# An antibody Fv meets the universal stress protein UspA

Let's begin with a lysine. It sits near the end of a helix on our target, the universal stress protein UspA from Rhodobacterales, and it offers a partner a positive charge, a long hydrocarbon stem and a backbone open to hydrogen bonding. Other basic residues share its helix, and beside them lie the strands of a sheet. We are going to compare variants of an antibody Fv at this site. Every structure and binding outcome here is computed, and none is measured.

Here is the target: MFKSILLALDINDPDGAVRCTKAAVEMVTSQGASLHILNVVPDDGMAIVSASLKADHNETAVEASRAALRAWAQSNVPPELGPQLHVARGKIYDQILKTARKLNVDAIVVGAHNPELKDYLLGSNAARVARHAKQSVFVIR

Here is the starting Fv: VH: EVQLVESGGGLVQPGGSLRLSCAASGFTLPSYRMNWVRQAPGKGLEWVSWIIIRPGNSTYADSVKGRFTISRDNAKNSLSLQMNSLRDEDTAVYYCARQDVYDFDNGLDVWGQGTTVTVSS VL: DIQMTQSPSSVSASVGDRVTITCRASQGIDDDLAWYQQKPGKAPKFLIYAASKLASGVPSRFSGSGSGTDFTLTISSLQPEDFATYYCLQDGGQPLTFGGGTKVEIK

Antibody residues carry H: for the heavy chain or L: for the light, and residues without a prefix are the target's. Numbering runs sequentially along each chain, which makes our lysine Lys102. At the start, both antibody chains gather around it, while the heavy chain also reaches Ser34, Gln84 and His86 on the strands. Each design is made from the running best, which for now is the starting Fv.

## The flank of CDR-H2

What we model first is H:N57F, and it appears to impair binding. H:Asn57 hydrogen bonds to the backbone of Leu103, at the end of the helix. A phenylalanine side chain cannot make that bond, and it needs more room. Either could matter, but the variant has no reliable predicted placement to tell us which. We keep the starting Fv.

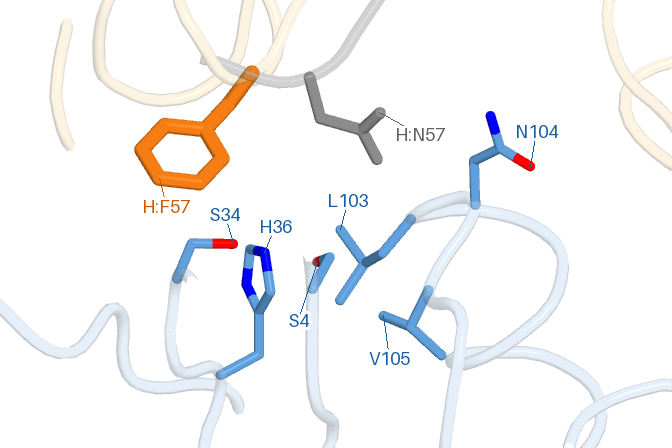
H:N57F is shown near Ser4, His36, Leu103 and Asn104, with the old side chain in gray, the new one in orange and target residues in blue. Only one of the repeated predictions is pictured each time, with dashes for its possible hydrogen bonds; a bond that most other predictions lack is treated as absent in the text.

Judged against the running best, the H:N57G+H:T59L variant's predicted hold on the target is looser. The asparagine goes again, and H:Thr59, which only grazes Asn104, becomes larger and greasier. Glycine may leave the loop too flexible, though the new contacts are uncertain and we cannot separate the two replacements. Neither is kept.

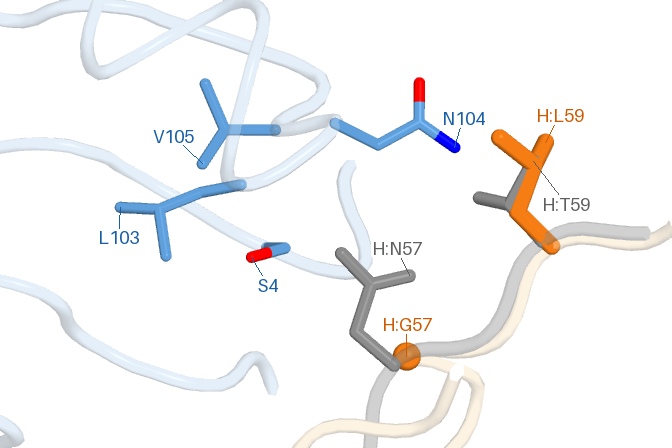
H:N57G+H:T59L is laid onto the earlier design's pose, beside Ser4, Leu103, Asn104 and Val105.

## Around the end of the helix

With L:G92Y, in CDR-L3, affinity for the target is expected to increase. L:Gly92 hydrogen bonds to Arg101 through its backbone. Tyrosine keeps that bond and adds a ring that rests against the arginine, a common pairing at interfaces. The Fv also shifts, and L:Gln94 gains a hydrogen bond to the backbone of Lys102. The added packing and the new seating may both contribute. This becomes our running best.

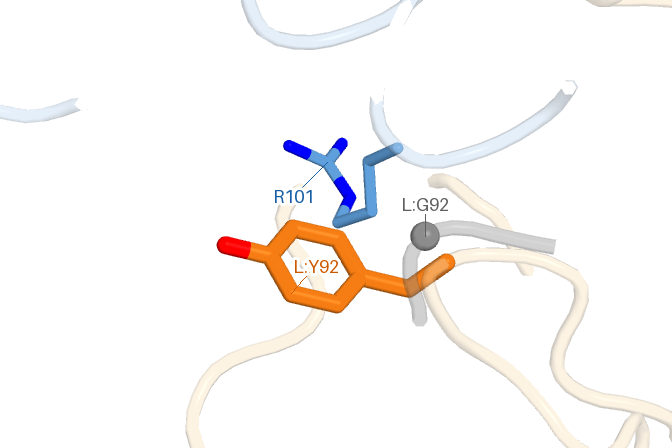
L:G92Y is shown with the target's Arg101.

All told, the next design, H:R33D+H:I52F, is predicted to bind far more weakly. In the running best, H:Arg33 of CDR-H1 hydrogen bonds to the backbone of Lys102, and H:Ile52 of CDR-H2 lies against His36 and Gln84. Aspartate lacks arginine's reach and its hydrogen bond donors, while phenylalanine may crowd the strands. With no trustworthy structure for the variant, both remain suspects.

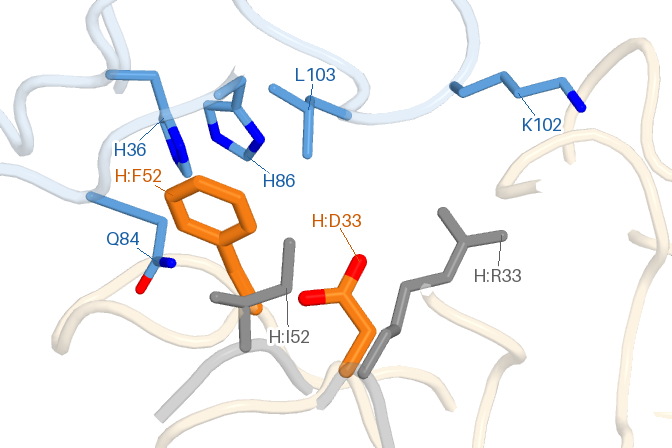
H:R33D+H:I52F is overlaid on the earlier design's pose, with His36, Gln84, His86, Lys102 and Leu103.

Now we model L:D91W, and it appears to impair binding severely. L:Asp91, in CDR-L3, holds Lys102 through a salt bridge and a backbone hydrogen bond. We cannot say where the tryptophan settles, but it removes the negative charge and brings a bulky ring to a place that probably suits a small acid.

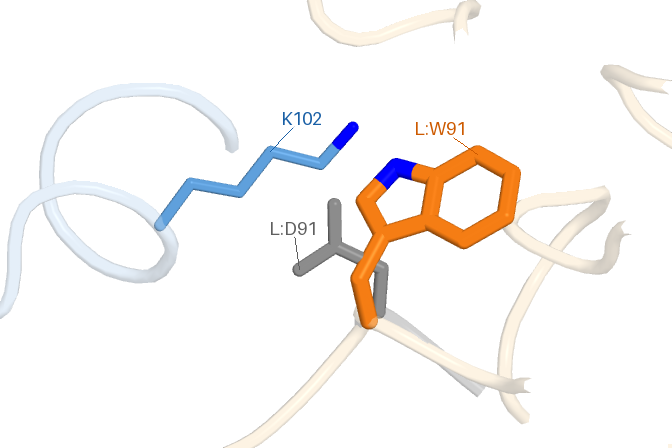
L:D91W is shown with the target's Lys102.

Set against the running best, the H:R33M variant has a far looser computed hold. This time the arginine changes alone. Methionine is long and flexible too, yet its side chain cannot donate a hydrogen bond to the Lys102 backbone. The complex is poorly defined, so it is only an inference that length is not enough here.

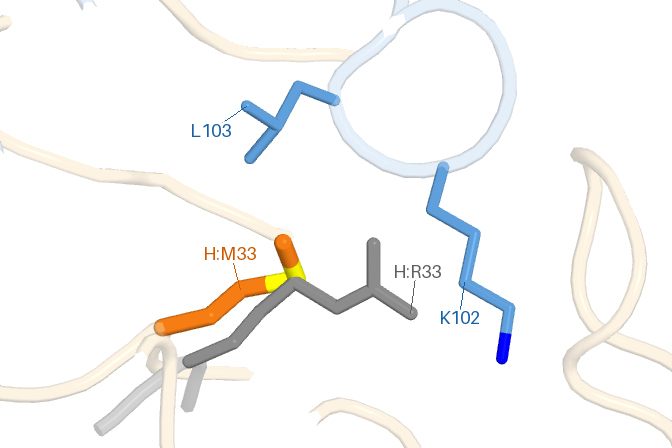
H:R33M is shown beside Lys102 and Leu103.

If we make H:W50D+H:I52S, predicted affinity drops sharply. H:Trp50, in CDR-H2, covers Leu103 and Asn104 where the helix runs into a loop, and H:Ile52 leans on the neighboring strands. Both become small and polar. No dependable arrangement emerges, and a likely reason is the loss of so much nonpolar surface, though we cannot divide the blame.

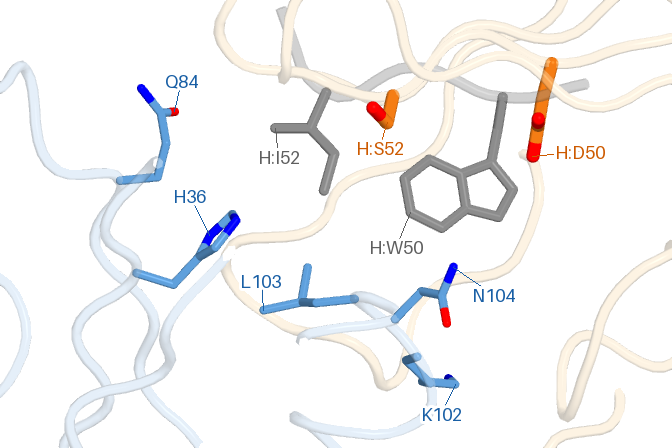
H:W50D+H:I52S is shown with His36, Gln84, Lys102, Leu103 and Asn104.

Overall, the L:D91N variant is expected to bind far more weakly. Asparagine is nearly the size and shape of aspartate, but it is neutral and cannot form the salt bridge to Lys102. Its own contacts are unresolved. Still, put it beside the tryptophan: bulk cannot explain both results, whereas the missing charge can.

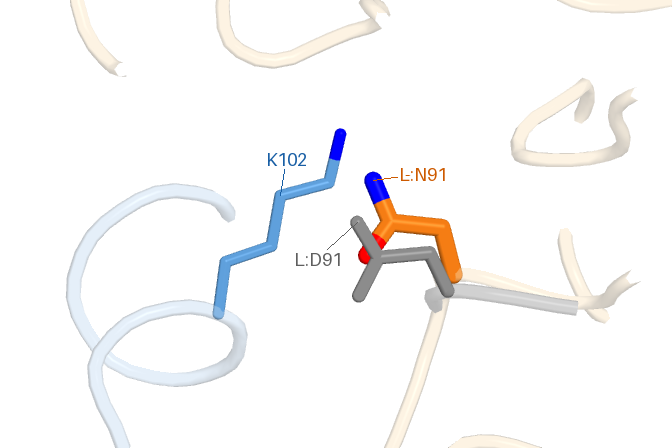
L:D91N is shown next to Lys102.

Our next model carries H:W50Y+L:Q94M, and binding appears to suffer greatly. Tyrosine is still aromatic, but offers Leu103 and Asn104 a smaller face than tryptophan does. Methionine removes the amide of L:Gln94, which bonds to the Lys102 backbone and sits against Asn104. The variant cannot be placed with confidence, and either replacement could be responsible. The running best still carries only L:G92Y.

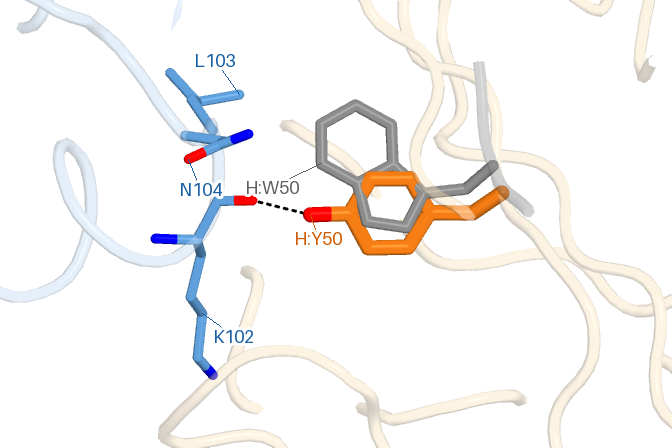
H:W50Y is shown with Lys102, Leu103 and Asn104.

## CDR-H3 and the loops beside it

Compared with the running best, the H:Y102Q variant's predicted hold is neither firmer nor looser. H:Tyr102, in CDR-H3, hydrogen bonds to Gln84 and lies along Leu85 and His86. Glutamine bonds instead to Arg66 and the backbone of Leu85. Elsewhere, H:Ile52 picks up Leu103 while H:Pro55 lets go of His36. It looks like an even trade, which suggests that this position can do without a ring. The replacement is not carried forward.

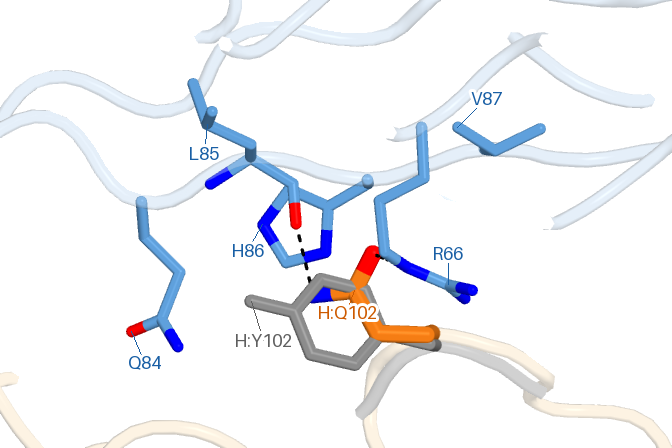
H:Y102Q is shown with Arg66 and the stretch from Gln84 to Val87.

In the event of H:R33L, affinity is expected to fall steeply. Leucine has nothing to replace arginine's hydrogen bond to the Lys102 backbone, and the modeled complex is again uncertain. Aspartate, methionine and leucine all lack a side-chain donor, so that bond, perhaps together with the positive charge, is a plausible common thread.

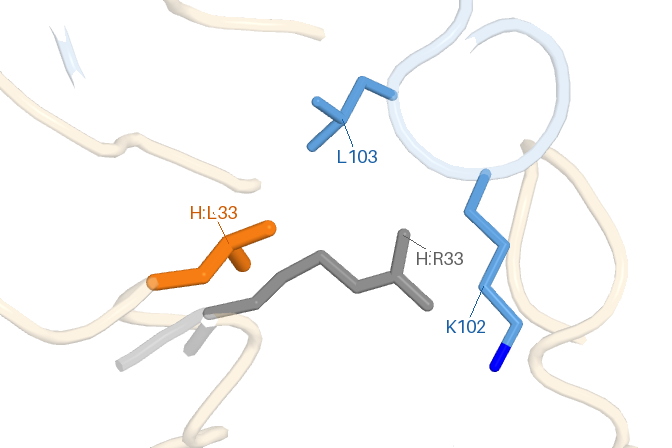
H:R33L is shown near Lys102 and Leu103.

All told, the L:Y92P variant is computed to bind far more weakly. L:Tyr92 meets Arg101 with both its ring and its backbone. Proline gives up the aromatic surface, has no backbone NH and restricts the shape of the loop. Any of these could disturb the contact, although we have no firm structure to check.

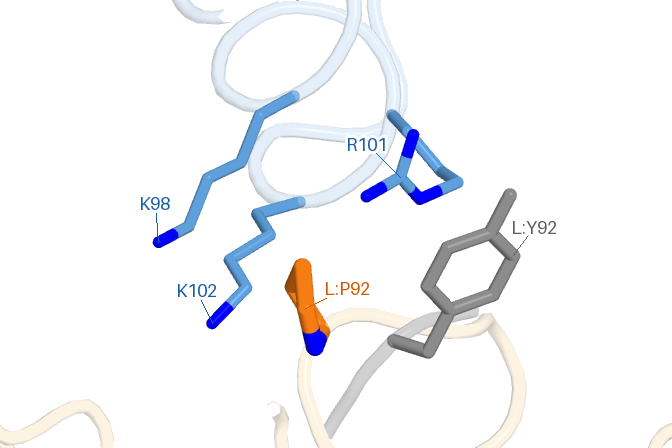
L:Y92P is laid onto the earlier design's pose, with Lys98, Arg101 and Lys102.

What we model now is H:Y102E+H:F104V, and it appears to enhance binding. H:Glu102 trades the tyrosine's contacts along the strand for packing and a salt bridge with Arg66. H:Phe104 lies against Lys102 and Leu103, and the smaller valine keeps both the packing and the backbone hydrogen bond with Lys102. Since glutamine at H:102 makes little difference, the new charge is a tempting explanation, but the valine arrives with it and neither is tested alone. Both join L:G92Y in the running best.

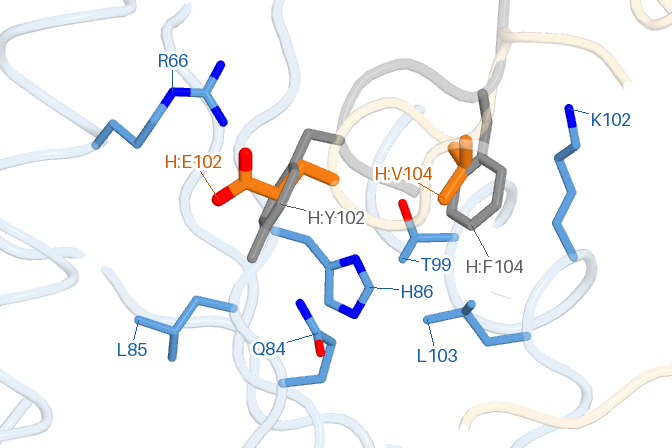
H:Y102E+H:F104V is shown with target residues including Arg66, His86, Lys102 and Leu103.

## Facing the strands

Judged against this running best, the H:I53G variant's predicted hold is far firmer. H:Ile53, in CDR-H2, has no consistent contact with the target, and glycine only brushes Ser34 and Gln84. Nearby, H:Pro55 gains contact with Ala33, while H:Asn57 loses its hydrogen bonds to His36 and the Leu103 backbone. Those contacts do not explain so large a gain. Perhaps glycine lets the loop take a more comfortable shape. Notice, too, that the bond to Leu103 is dispensable here, so we should be cautious about blaming its loss for the earlier results at H:57. We carry H:I53G forward.

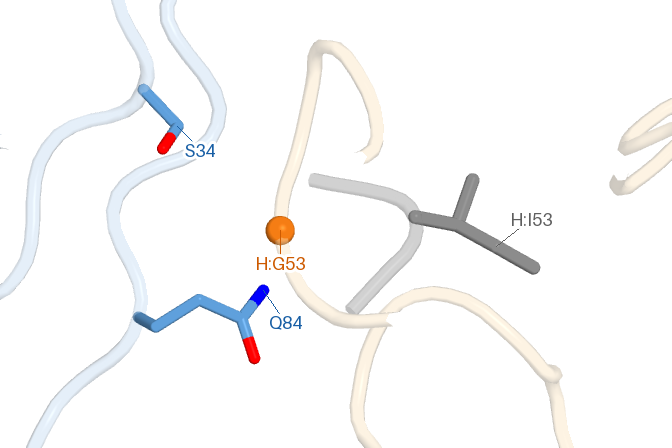
H:I53G is shown near Ser34 and Gln84, with the old binder laid onto the new pose.

With H:Y32F, predicted affinity stays about where it is. This CDR-H1 residue only skims Gln84, whether it is tyrosine or phenylalanine, so the hydroxyl seems to contribute little. The running best keeps its tyrosine.

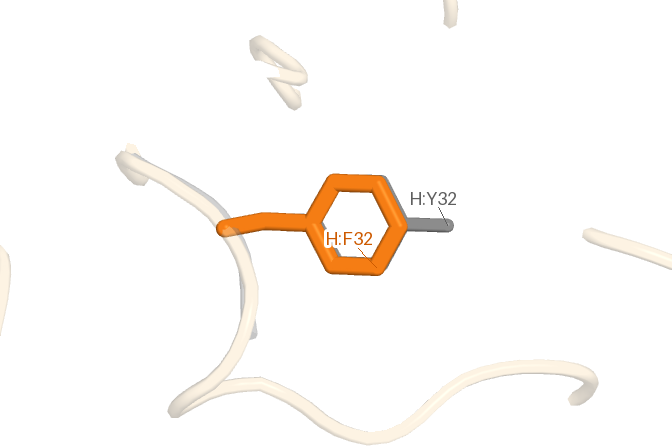
H:Y32F is shown with no target residue close enough to be drawn.

Taken as a whole, the H:P55Q+L:D30P variant is predicted to bind far more weakly. H:Pro55 nestles against Gly32, Ala33 and Ser34, whereas glutamine touches Ser34 and hydrogen bonds to the Gly32 backbone. In CDR-L1, the glancing contact of L:Asp30 with Arg101 gives way to an equally faint one between proline and the target's Asp94. H:Asn57 gains a bond to Ser4, and L:Asp32 gains packing with Lys98. However, H:Val104 loses its contact with Leu103, and L:Gln94 comes away from both the Lys102 backbone and Asn104. Removing one proline and adding another may reshape both loops, and we cannot tell which matters more.

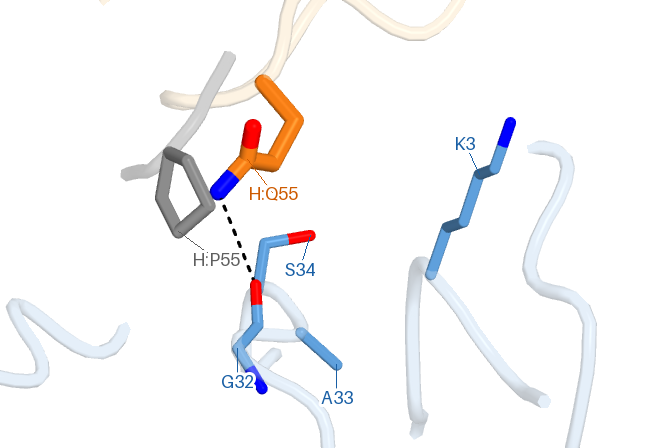
H:P55Q is shown with Lys3, Gly32, Ala33 and Ser34.

Here we model H:I52L, and it appears to impair binding. Isoleucine rests on His36, and leucine reaches Gln84 as well, while H:Asn57 regains its bond to His36. But H:Pro55 lifts off Ala33 and Ser34. The different branching may nudge the loop enough to cost more at the proline than it gains elsewhere. The isoleucine stays.

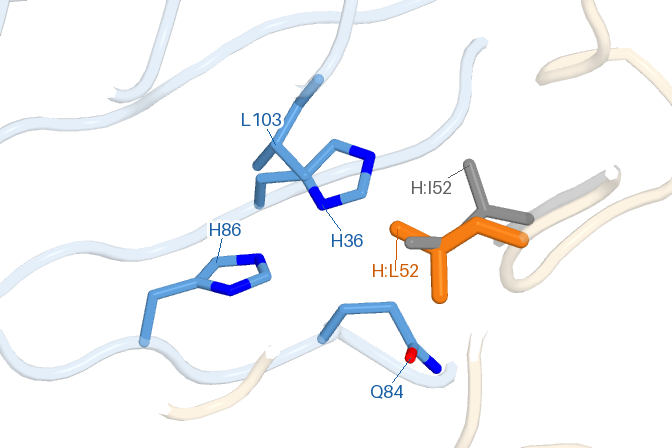
H:I52L is shown with His36, Gln84, His86 and Leu103.

## The whole interface

The best design overall is L:G92Y+H:Y102E+H:F104V+H:I53G. It is predicted to bind far better than the start, and its interface is modeled with confidence.

Here is its sequence: VH: EVQLVESGGGLVQPGGSLRLSCAASGFTLPSYRMNWVRQAPGKGLEWVSWIIGRPGNSTYADSVKGRFTISRDNAKNSLSLQMNSLRDEDTAVYYCARQDVEDVDNGLDVWGQGTTVTVSS VL: DIQMTQSPSSVSASVGDRVTITCRASQGIDDDLAWYQQKPGKAPKFLIYAASKLASGVPSRFSGSGSGTDFTLTISSLQPEDFATYYCLQDYGQPLTFGGGTKVEIK

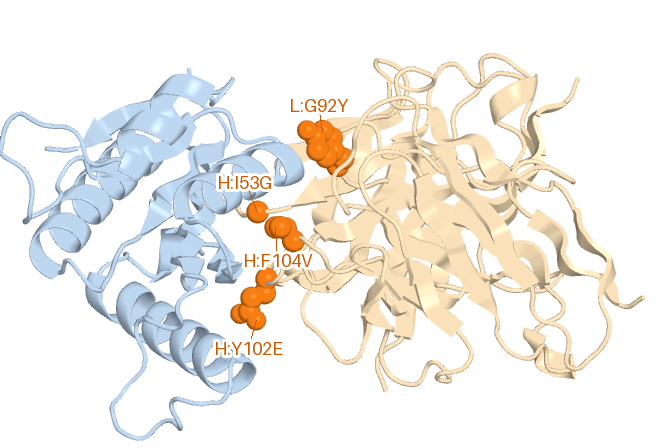
The final complex is shown with the target in pale blue, the binder in pale orange and the side chains that differ from the start as orange spheres.

So what does this target want? The predictions favor acids facing its basic residues. In the final model, L:Asp32 pairs with Lys98, Arg101 and Lys102, H:Asp105 with Lys98 and Lys102, and H:Glu102 with Arg66. Aspartate is also favored at L:91, although in that model it simply lies against Lys102.

They also favor hydrogen bonds to the backbone at the end of the helix, from H:Arg33 and L:Gln94, with packing around them: a tyrosine at L:92 for Arg101, and a broad tryptophan at H:50 for Leu103 and Asn104. Valine is enough at H:104, at least alongside H:Glu102. Toward the strands, the favored CDR-H2 has isoleucine at H:52, glycine at H:53, proline at H:55 and asparagine at H:57.

What the predictions discourage is a nonpolar residue at H:33, a neutral one at L:91, a proline at L:92, and changes that strip packing from CDR-H2 or draw H:Pro55 away from the target, even when new contacts appear in exchange.